# Reading a nanobody interface with phosphopantetheinyl transferase

The target was a phosphopantetheinyl transferase from Neorhizobium. Nothing was measured at the bench: all structures and effects on binding were computed.

Target sequence: MTYAVEKTGLDVPRDWVIAATVSAARAAFSGLQALSDVEIAQGARFLRSEDGERYRAAHLLKRHLLGATTGERPQELQFDREVNGKPVLRGITPLDFNLSHSDDWVIAGVSLTGRIGVDVEAERPEPFWREIAGSFLTPAELVAARDSDFLKFWTAKEAGLKAHGAGFAIMPNGVTVAEDGDGFAMQVESMVLRCSWQGLDETHMLAVATTGDMPEIAICRNAAELTAALERISVPVSAAASG

Starting nanobody: QVQLQESGGGLVQAGGSLTLSCAVSGLTFSGYNMGWFRQAPGKEREFVAAISDDGDDIYYTDSVKGRFTISRDNAKNTVFLQMNSLKPEDTAVYYCAASNLPGFANPKLFQLYSYWGQGTQVTVSS

Predicted starting complex, target first:
Amino acid sequence: MTYAVEKTGLDVPRDWVIAATVSAARAAFSGLQALSDVEIAQGARFLRSEDGERYRAAHLLKRHLLGATTGERPQELQFDREVNGKPVLRGITPLDFNLSHSDDWVIAGVSLTGRIGVDVEAERPEPFWREIAGSFLTPAELVAARDSDFLKFWTAKEAGLKAHGAGFAIMPNGVTVAEDGDGFAMQVESMVLRCSWQGLDETHMLAVATTGDMPEIAICRNAAELTAALERISVPVSAAASG
Amino acid sequence: QVQLQESGGGLVQAGGSLTLSCAVSGLTFSGYNMGWFRQAPGKEREFVAAISDDGDDIYYTDSVKGRFTISRDNAKNTVFLQMNSLKPEDTAVYYCAASNLPGFANPKLFQLYSYWGQGTQVTVSS
């Protein structure tokens, strides 16, 4: 005798970010045919094999995250672009998603509660950041920021602008990232975003910006961790545990 | 030595089409975001279009949306700008540019591009 128990609660995450290594994604999705013909063709256009592998890993991660979130089969998801070029999921709203990659990391974020942007970057030598600091730091940030802060400012502003999606009218050096309670706040035009940082390893920083609930972040360094994260995301909103 | 070499410019009648190409050498092309900028006589250089290193993020200035298409071929180290429905106001020198900056949310800032081509003239006659 088995009872079907509805498990819907306010503290169940509806918004997720998965940060996975390329090796974790390759192992977890090995043998899966979820990529579209366009994605296969684009991935094959990289001269370096590791660039092609990262591209395929990122798009498999995207499709499996969105599949887990929506209940659709990953291979059947279709995408459009907004007028400014931002990818969107065709015909499924409200839902926002965003991707980022750096070195061996691929990131996919999804929100059912607002807009979302993600950005992952490796630390770079301080002279690199100083060369461009005036292009992305406000005058106040230029004065106050320590050398160790550049990556945080860059990734937060990148994530926030990607969440906003209107892109190019908005100068990053006119957007302030400031402490706000336990997290950080950013305003891009009329859009107010919450922002957080997560170290992924000794050199990589992930920034997440959202107008909705702060997503749960799953860091996946192997196939088992990635599979477990996707299973947690797949829990039916209105259905009992598995039968 | 990094080189960006544009081609495909020329004279065309209003309503016509041109395809610009930019061949890139001396860098790991797959690590670079690519942009097209243009400069008309007596005007400042302005952003036209950009495409991220992996091709996933594409941006256009408003005046060219729906008429211009940016693309890249990472196997040939080449970025393209297909220009359709050309207007006299599209007359300019077009520049290819490359950026290795992390992220790509504001590609219109020409200061963020480290390498530039010599430019190719596009002239649209009425």

Residues are numbered sequentially along each chain, not by an antibody scheme.

In the starting design, CDR1 residue S30 hydrogen-bonded to target D51. In CDR2, D53 and D54 bonded to target H101, and D56 to target H59. CDR3 supplied much of the nonpolar contact, with L101 and L112 against target I132, and P107 and K108 against target F168. Each candidate was made from, and compared with, the working design, meaning the best so far.

## 1. L101W and G103N

The predicted consequence of these CDR3 edits was weaker binding. W101 kept the leucine's contacts with target F128, I132 and W154 and added R124 and W129. N103 hydrogen-bonded to target S100 and the H101 backbone, which glycine had not done. The added contacts did not explain the decline, and neither edit could be blamed alone.

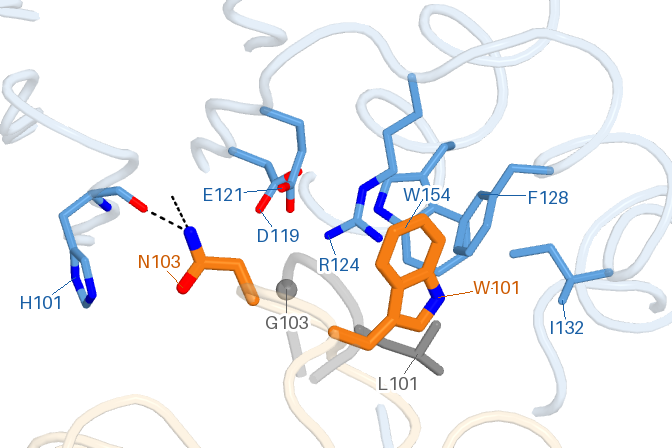
L101W and G103N near target H101, F128 and W154, with old side chains gray, new ones orange and target residues blue. Throughout, dashed lines are the polar contacts of just the one model drawn; only those that persist from model to model count as bonds in the text.

## 2. D56Q

D56Q, in CDR2, was expected to weaken binding. Aspartate had hydrogen-bonded to target H59 and made a backbone bond with target R81. Glutamine lost both and lay against target Y55, suggesting that the short carboxylate suited this polar site better than a longer, neutral amide.

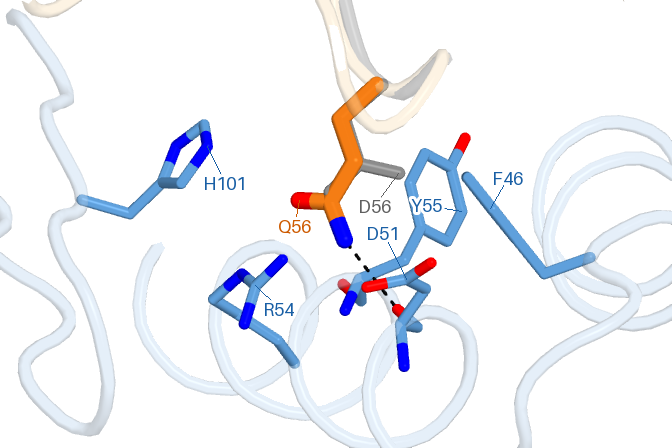
D56Q near target Y55 and H101, with the old binder laid onto the new pose.

## 3. L112N

With L112N applied in CDR3, predicted binding weakened greatly. Leucine had rested on target I132, and a polar amide would probably cover that hydrophobic surface poorly. The variant could not be placed reliably on the target, however, so its contacts remained unknown.

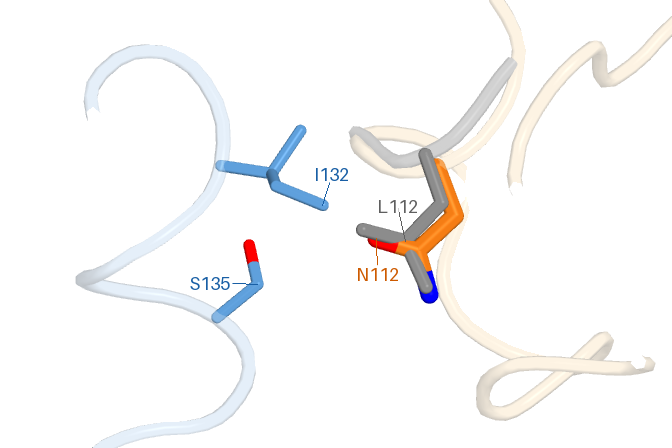
L112N near target I132 and S135, with the variant laid onto the earlier design's pose.

## 4. P107A

For the P107A variant, computed binding grew stronger. Alanine touched target F168 as proline had, while the binder's F104 also reached F168 and T28 met target R48. Backbone bonds to target Q42 and R124 were lost. Removing the proline ring may have let CDR3 settle more comfortably around F168. P107A entered the working design.

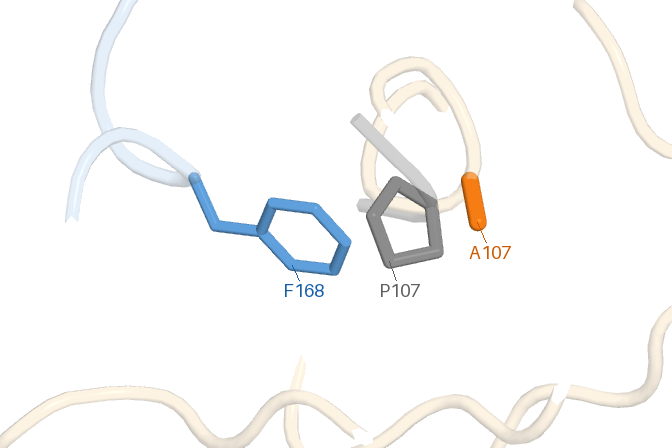
P107A beside target F168.

## 5. D56E and L109Y

Together, these edits resulted in weaker predicted binding. E56 kept the bond to target H59 and reached target L99, but lost the backbone bond with target R81. In CDR3, Y109 bonded to the target F168 backbone and stayed on M171, but gave up leucine's packing on S135 and P172. Binder F104 also left F168. Either longer side chain might have disturbed the fit.

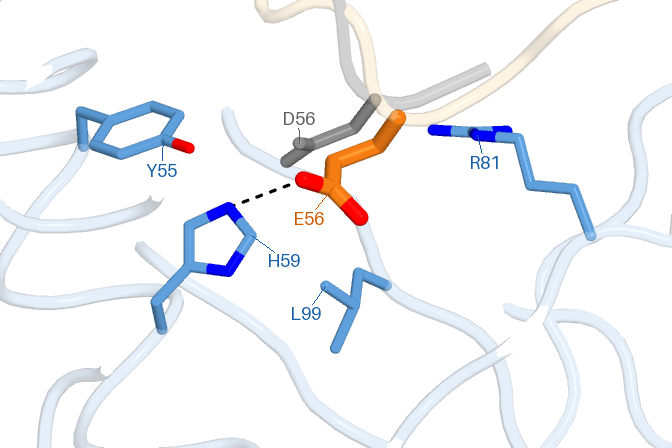
D56E among target Y55, H59, R81 and L99.

## 6. G103I

G103I was expected to leave binding about as it was. Glycine's backbone bond with target E121 disappeared, and isoleucine only grazed target E158. That bond therefore seemed dispensable, but the edit offered no advantage and was not kept.

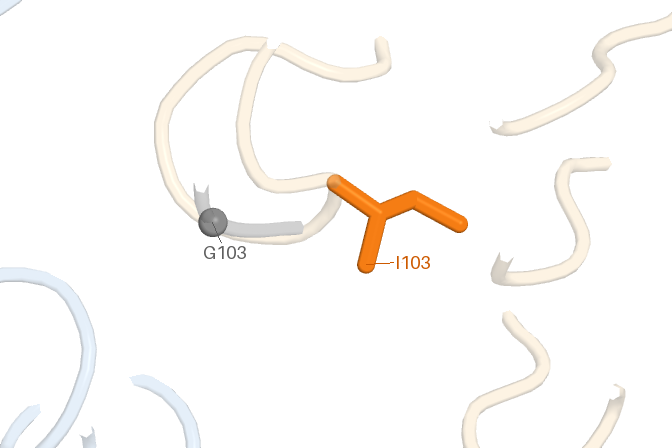
G103I, with the old binder laid onto the new pose and no target residue close enough to be drawn.

## 7. N100F

When N100F was applied in CDR3, modelled binding persisted nearly unchanged. Both side chains merely brushed target R124, so the aromatic ring apparently found little surface to cover. The working design kept N100.

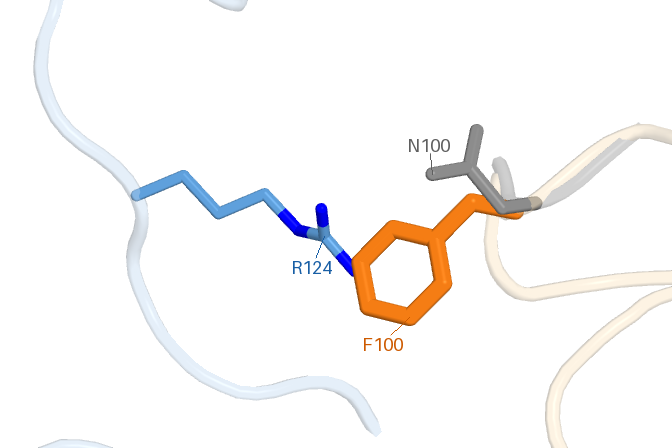
N100F beside target R124.

## 8. S30A

For the S30A variant, predicted binding strength fell. Alanine preserved the packing on target F46 and D51 but had no hydroxyl to hydrogen-bond to D51. So small a chemical change pointed to that bond as serine's useful contribution.

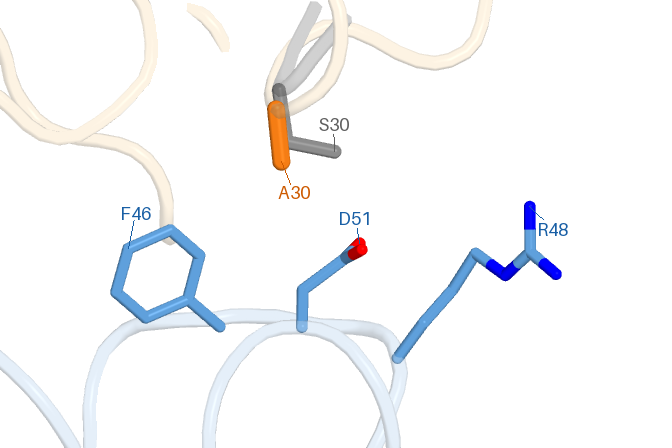
S30A near target F46, R48 and D51.

## 9. G103R

The computed consequence of G103R was weakened binding. Arginine exchanged the backbone bond with target E121 for bonds to target S100 and the H101 backbone. Since isoleucine had lost the E121 bond harmlessly, a likelier cost was stripping water from a large charged group without adequate compensation.

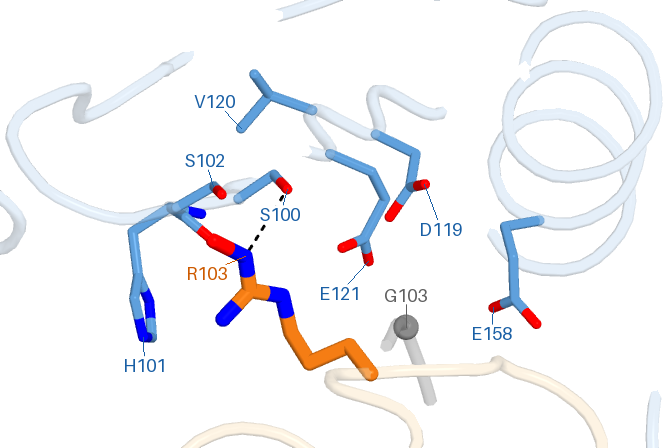
G103R among target S100, H101, D119 and E121.

## 10. D56L and P102Y

This pair was expected to weaken binding. L56 retained packing on target H59 and the backbone bond with R81, but could not hydrogen-bond through its side chain. In CDR3, P102 had nestled against target E121, R124, F128 and W154, whereas tyrosine made only glancing contacts. Binder F104 again left target F168. Both edits were plausible causes.

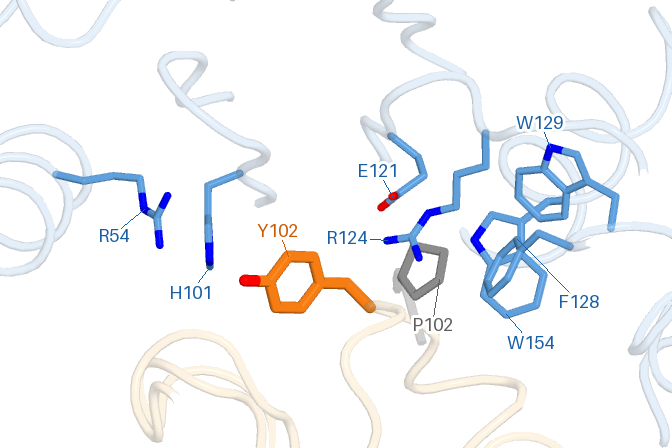
P102Y near target E121, R124, F128 and W154.

## 11. G55E

With G55E in CDR2, modelled binding weakened. Glutamate kept the backbone bond with target R81 and added a hydrogen bond to target Q42, while framework A75 lost its packing on target R45. The loop may have depended on glycine's small size or backbone freedom.

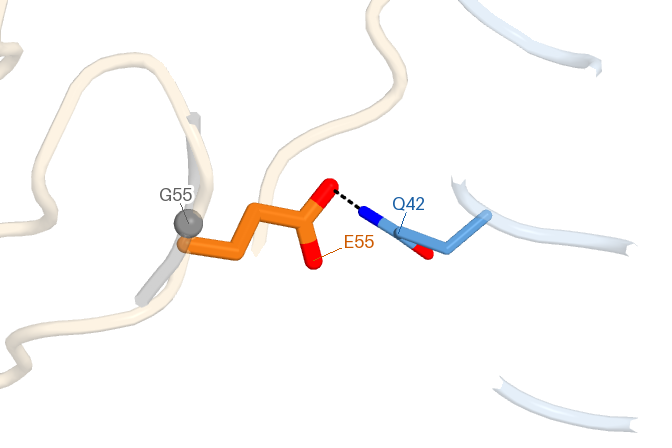
G55E beside target Q42.

## 12. T28A and G103D

For this double variant, predicted binding declined. In CDR1, A28 gave up most of threonine's contact with target R48. D103 formed a salt bridge with target K162 but lay close to the like charge of target D119. Repulsion may have offset the attraction, although lost packing, including binder F104 on target F168, could also have contributed.

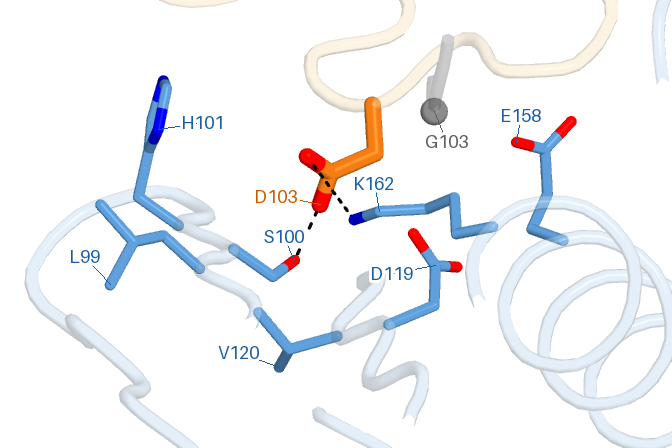
G103D near target D119, E158 and K162.

## 13. G31S and F104I

The predicted consequence of these edits was stronger binding. In CDR1, glycine had made no lasting target contact, whereas S31 hydrogen-bonded to target R48. In CDR3, I104 kept the backbone bond with target E158 but lost phenylalanine's packing on target F168. The serine bond was an appealing explanation, but neither edit was tested alone. Both joined the working design.

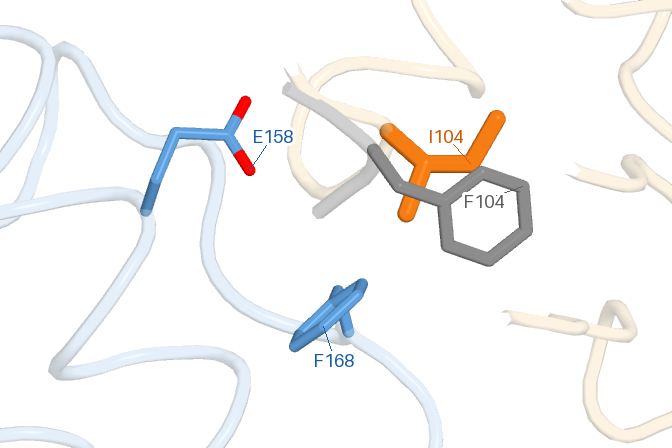
F104I near target E158 and F168.

## 14. K108V

K108V, in CDR3, was expected to leave binding much the same. Lysine had bonded to the target F168 backbone and packed on F168 and M171, while valine only skimmed target A169 and I170. Binder L109 regained contact with target P172, perhaps compensating. K108 was retained, though its contacts appeared nonessential.

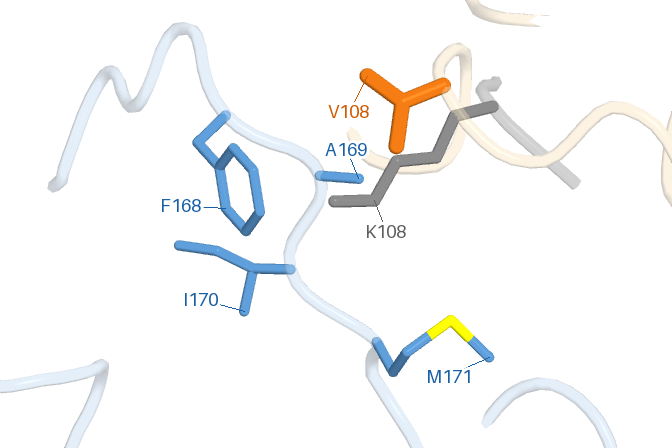
K108V near target F168, A169, I170 and M171.

## 15. G55Q

When G55Q was applied, computed binding weakened. The backbone bond with target R81 survived, but binder D54 left target F46 and binder I58 left R81, while CDR3 both gained and lost contacts. With glutamate and glutamine each unfavorable, the cause seemed to be size or backbone shape more than charge.

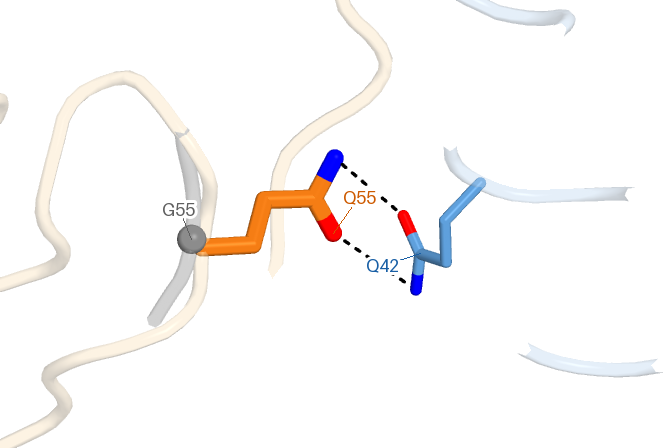
G55Q beside target Q42.

## 16. Y113K

For the Y113K variant, predicted binding strength grew. This CDR3 tyrosine had made no consistent target contact. Lysine packed on target F128 and I132 and formed a salt bridge with E131, probably because its hydrocarbon stem and charged tip suited a nonpolar patch bordered by an acid. Among other shifts, binder L109 reached target W154 and L112 left I132. The edit was carried forward.

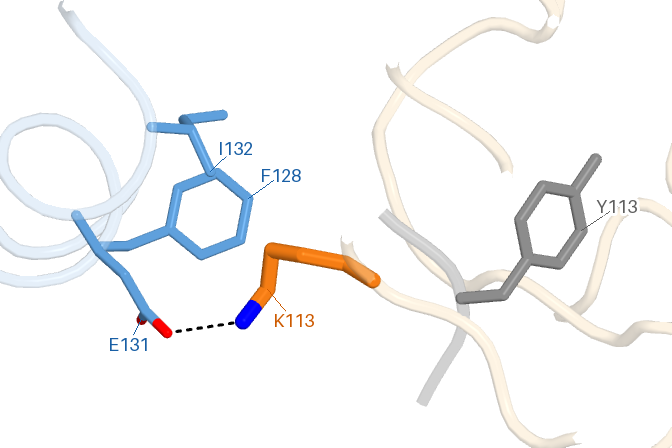
Y113K against target F128, E131 and I132.

## 17. N100T and A105F

These CDR3 edits, as modelled, roughly preserved binding. T100 lost the backbone bond that N100 had by then regained with target R124. F105 stayed on target L161 and added packing on W154, E158 and P172, but lost alanine's backbone bonds with E158 and F168. Binder D57 also lost its salt bridge with target K162. Gains and losses may have cancelled, and neither edit was kept.

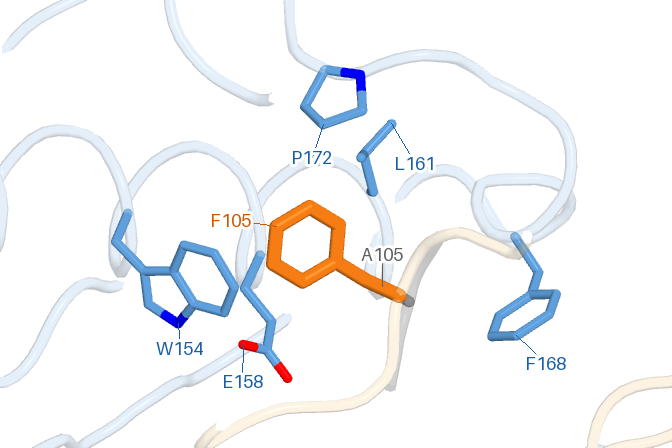
A105F among target W154, E158, L161, F168 and P172.

## The resulting design and what the target favors

The best design came from candidate 16 and carried G31S, F104I, P107A and Y113K. It was predicted to bind far better than the starting nanobody, with a confidently modelled interface.

Final nanobody: QVQLQESGGGLVQAGGSLTLSCAVSGLTFSSYNMGWFRQAPGKEREFVAAISDDGDDIYYTDSVKGRFTISRDNAKNTVFLQMNSLKPEDTAVYYCAASNLPGIANAKLFQLKSYWGQGTQVTVSS

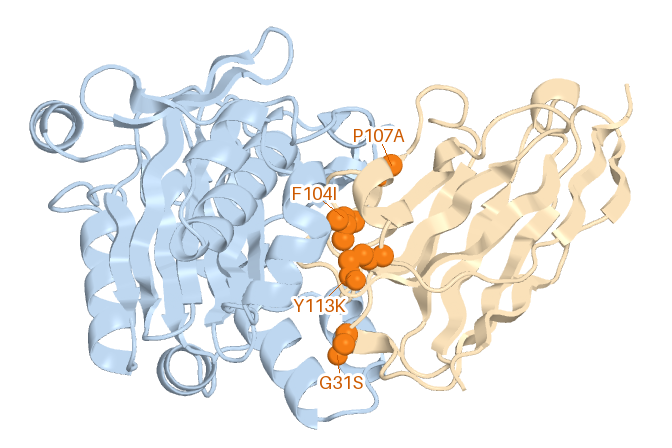
The whole final complex, with the target pale blue, the binder pale orange and side chains that differ from the start as orange spheres.

In CDR1 and CDR2, the predictions favored small, well-placed residues: serine at 30 for target D51, glycine at 55, and aspartate at 56 for target H59. Serine at 31 reached target R48, although its benefit was never separated from that of I104.

In CDR3, they favored alanine at 107 beside target F168 and lysine at 113 across target F128, I132 and E131. L101, P102 and L109 supplied nonpolar packing around target W154. Leucine was strongly preferred to asparagine at 112, although its contact with target I132 did not persist. The edits tried at 100 and 108 made little difference.

The predictions argued against removing the hydroxyl at 30, adding long polar side chains at 55, or replacing D56. They also disfavored polar or charged residues at 103, though only arginine was tested alone. Extra bulk or an extra hydrogen bond was not, by itself, enough to improve predicted binding.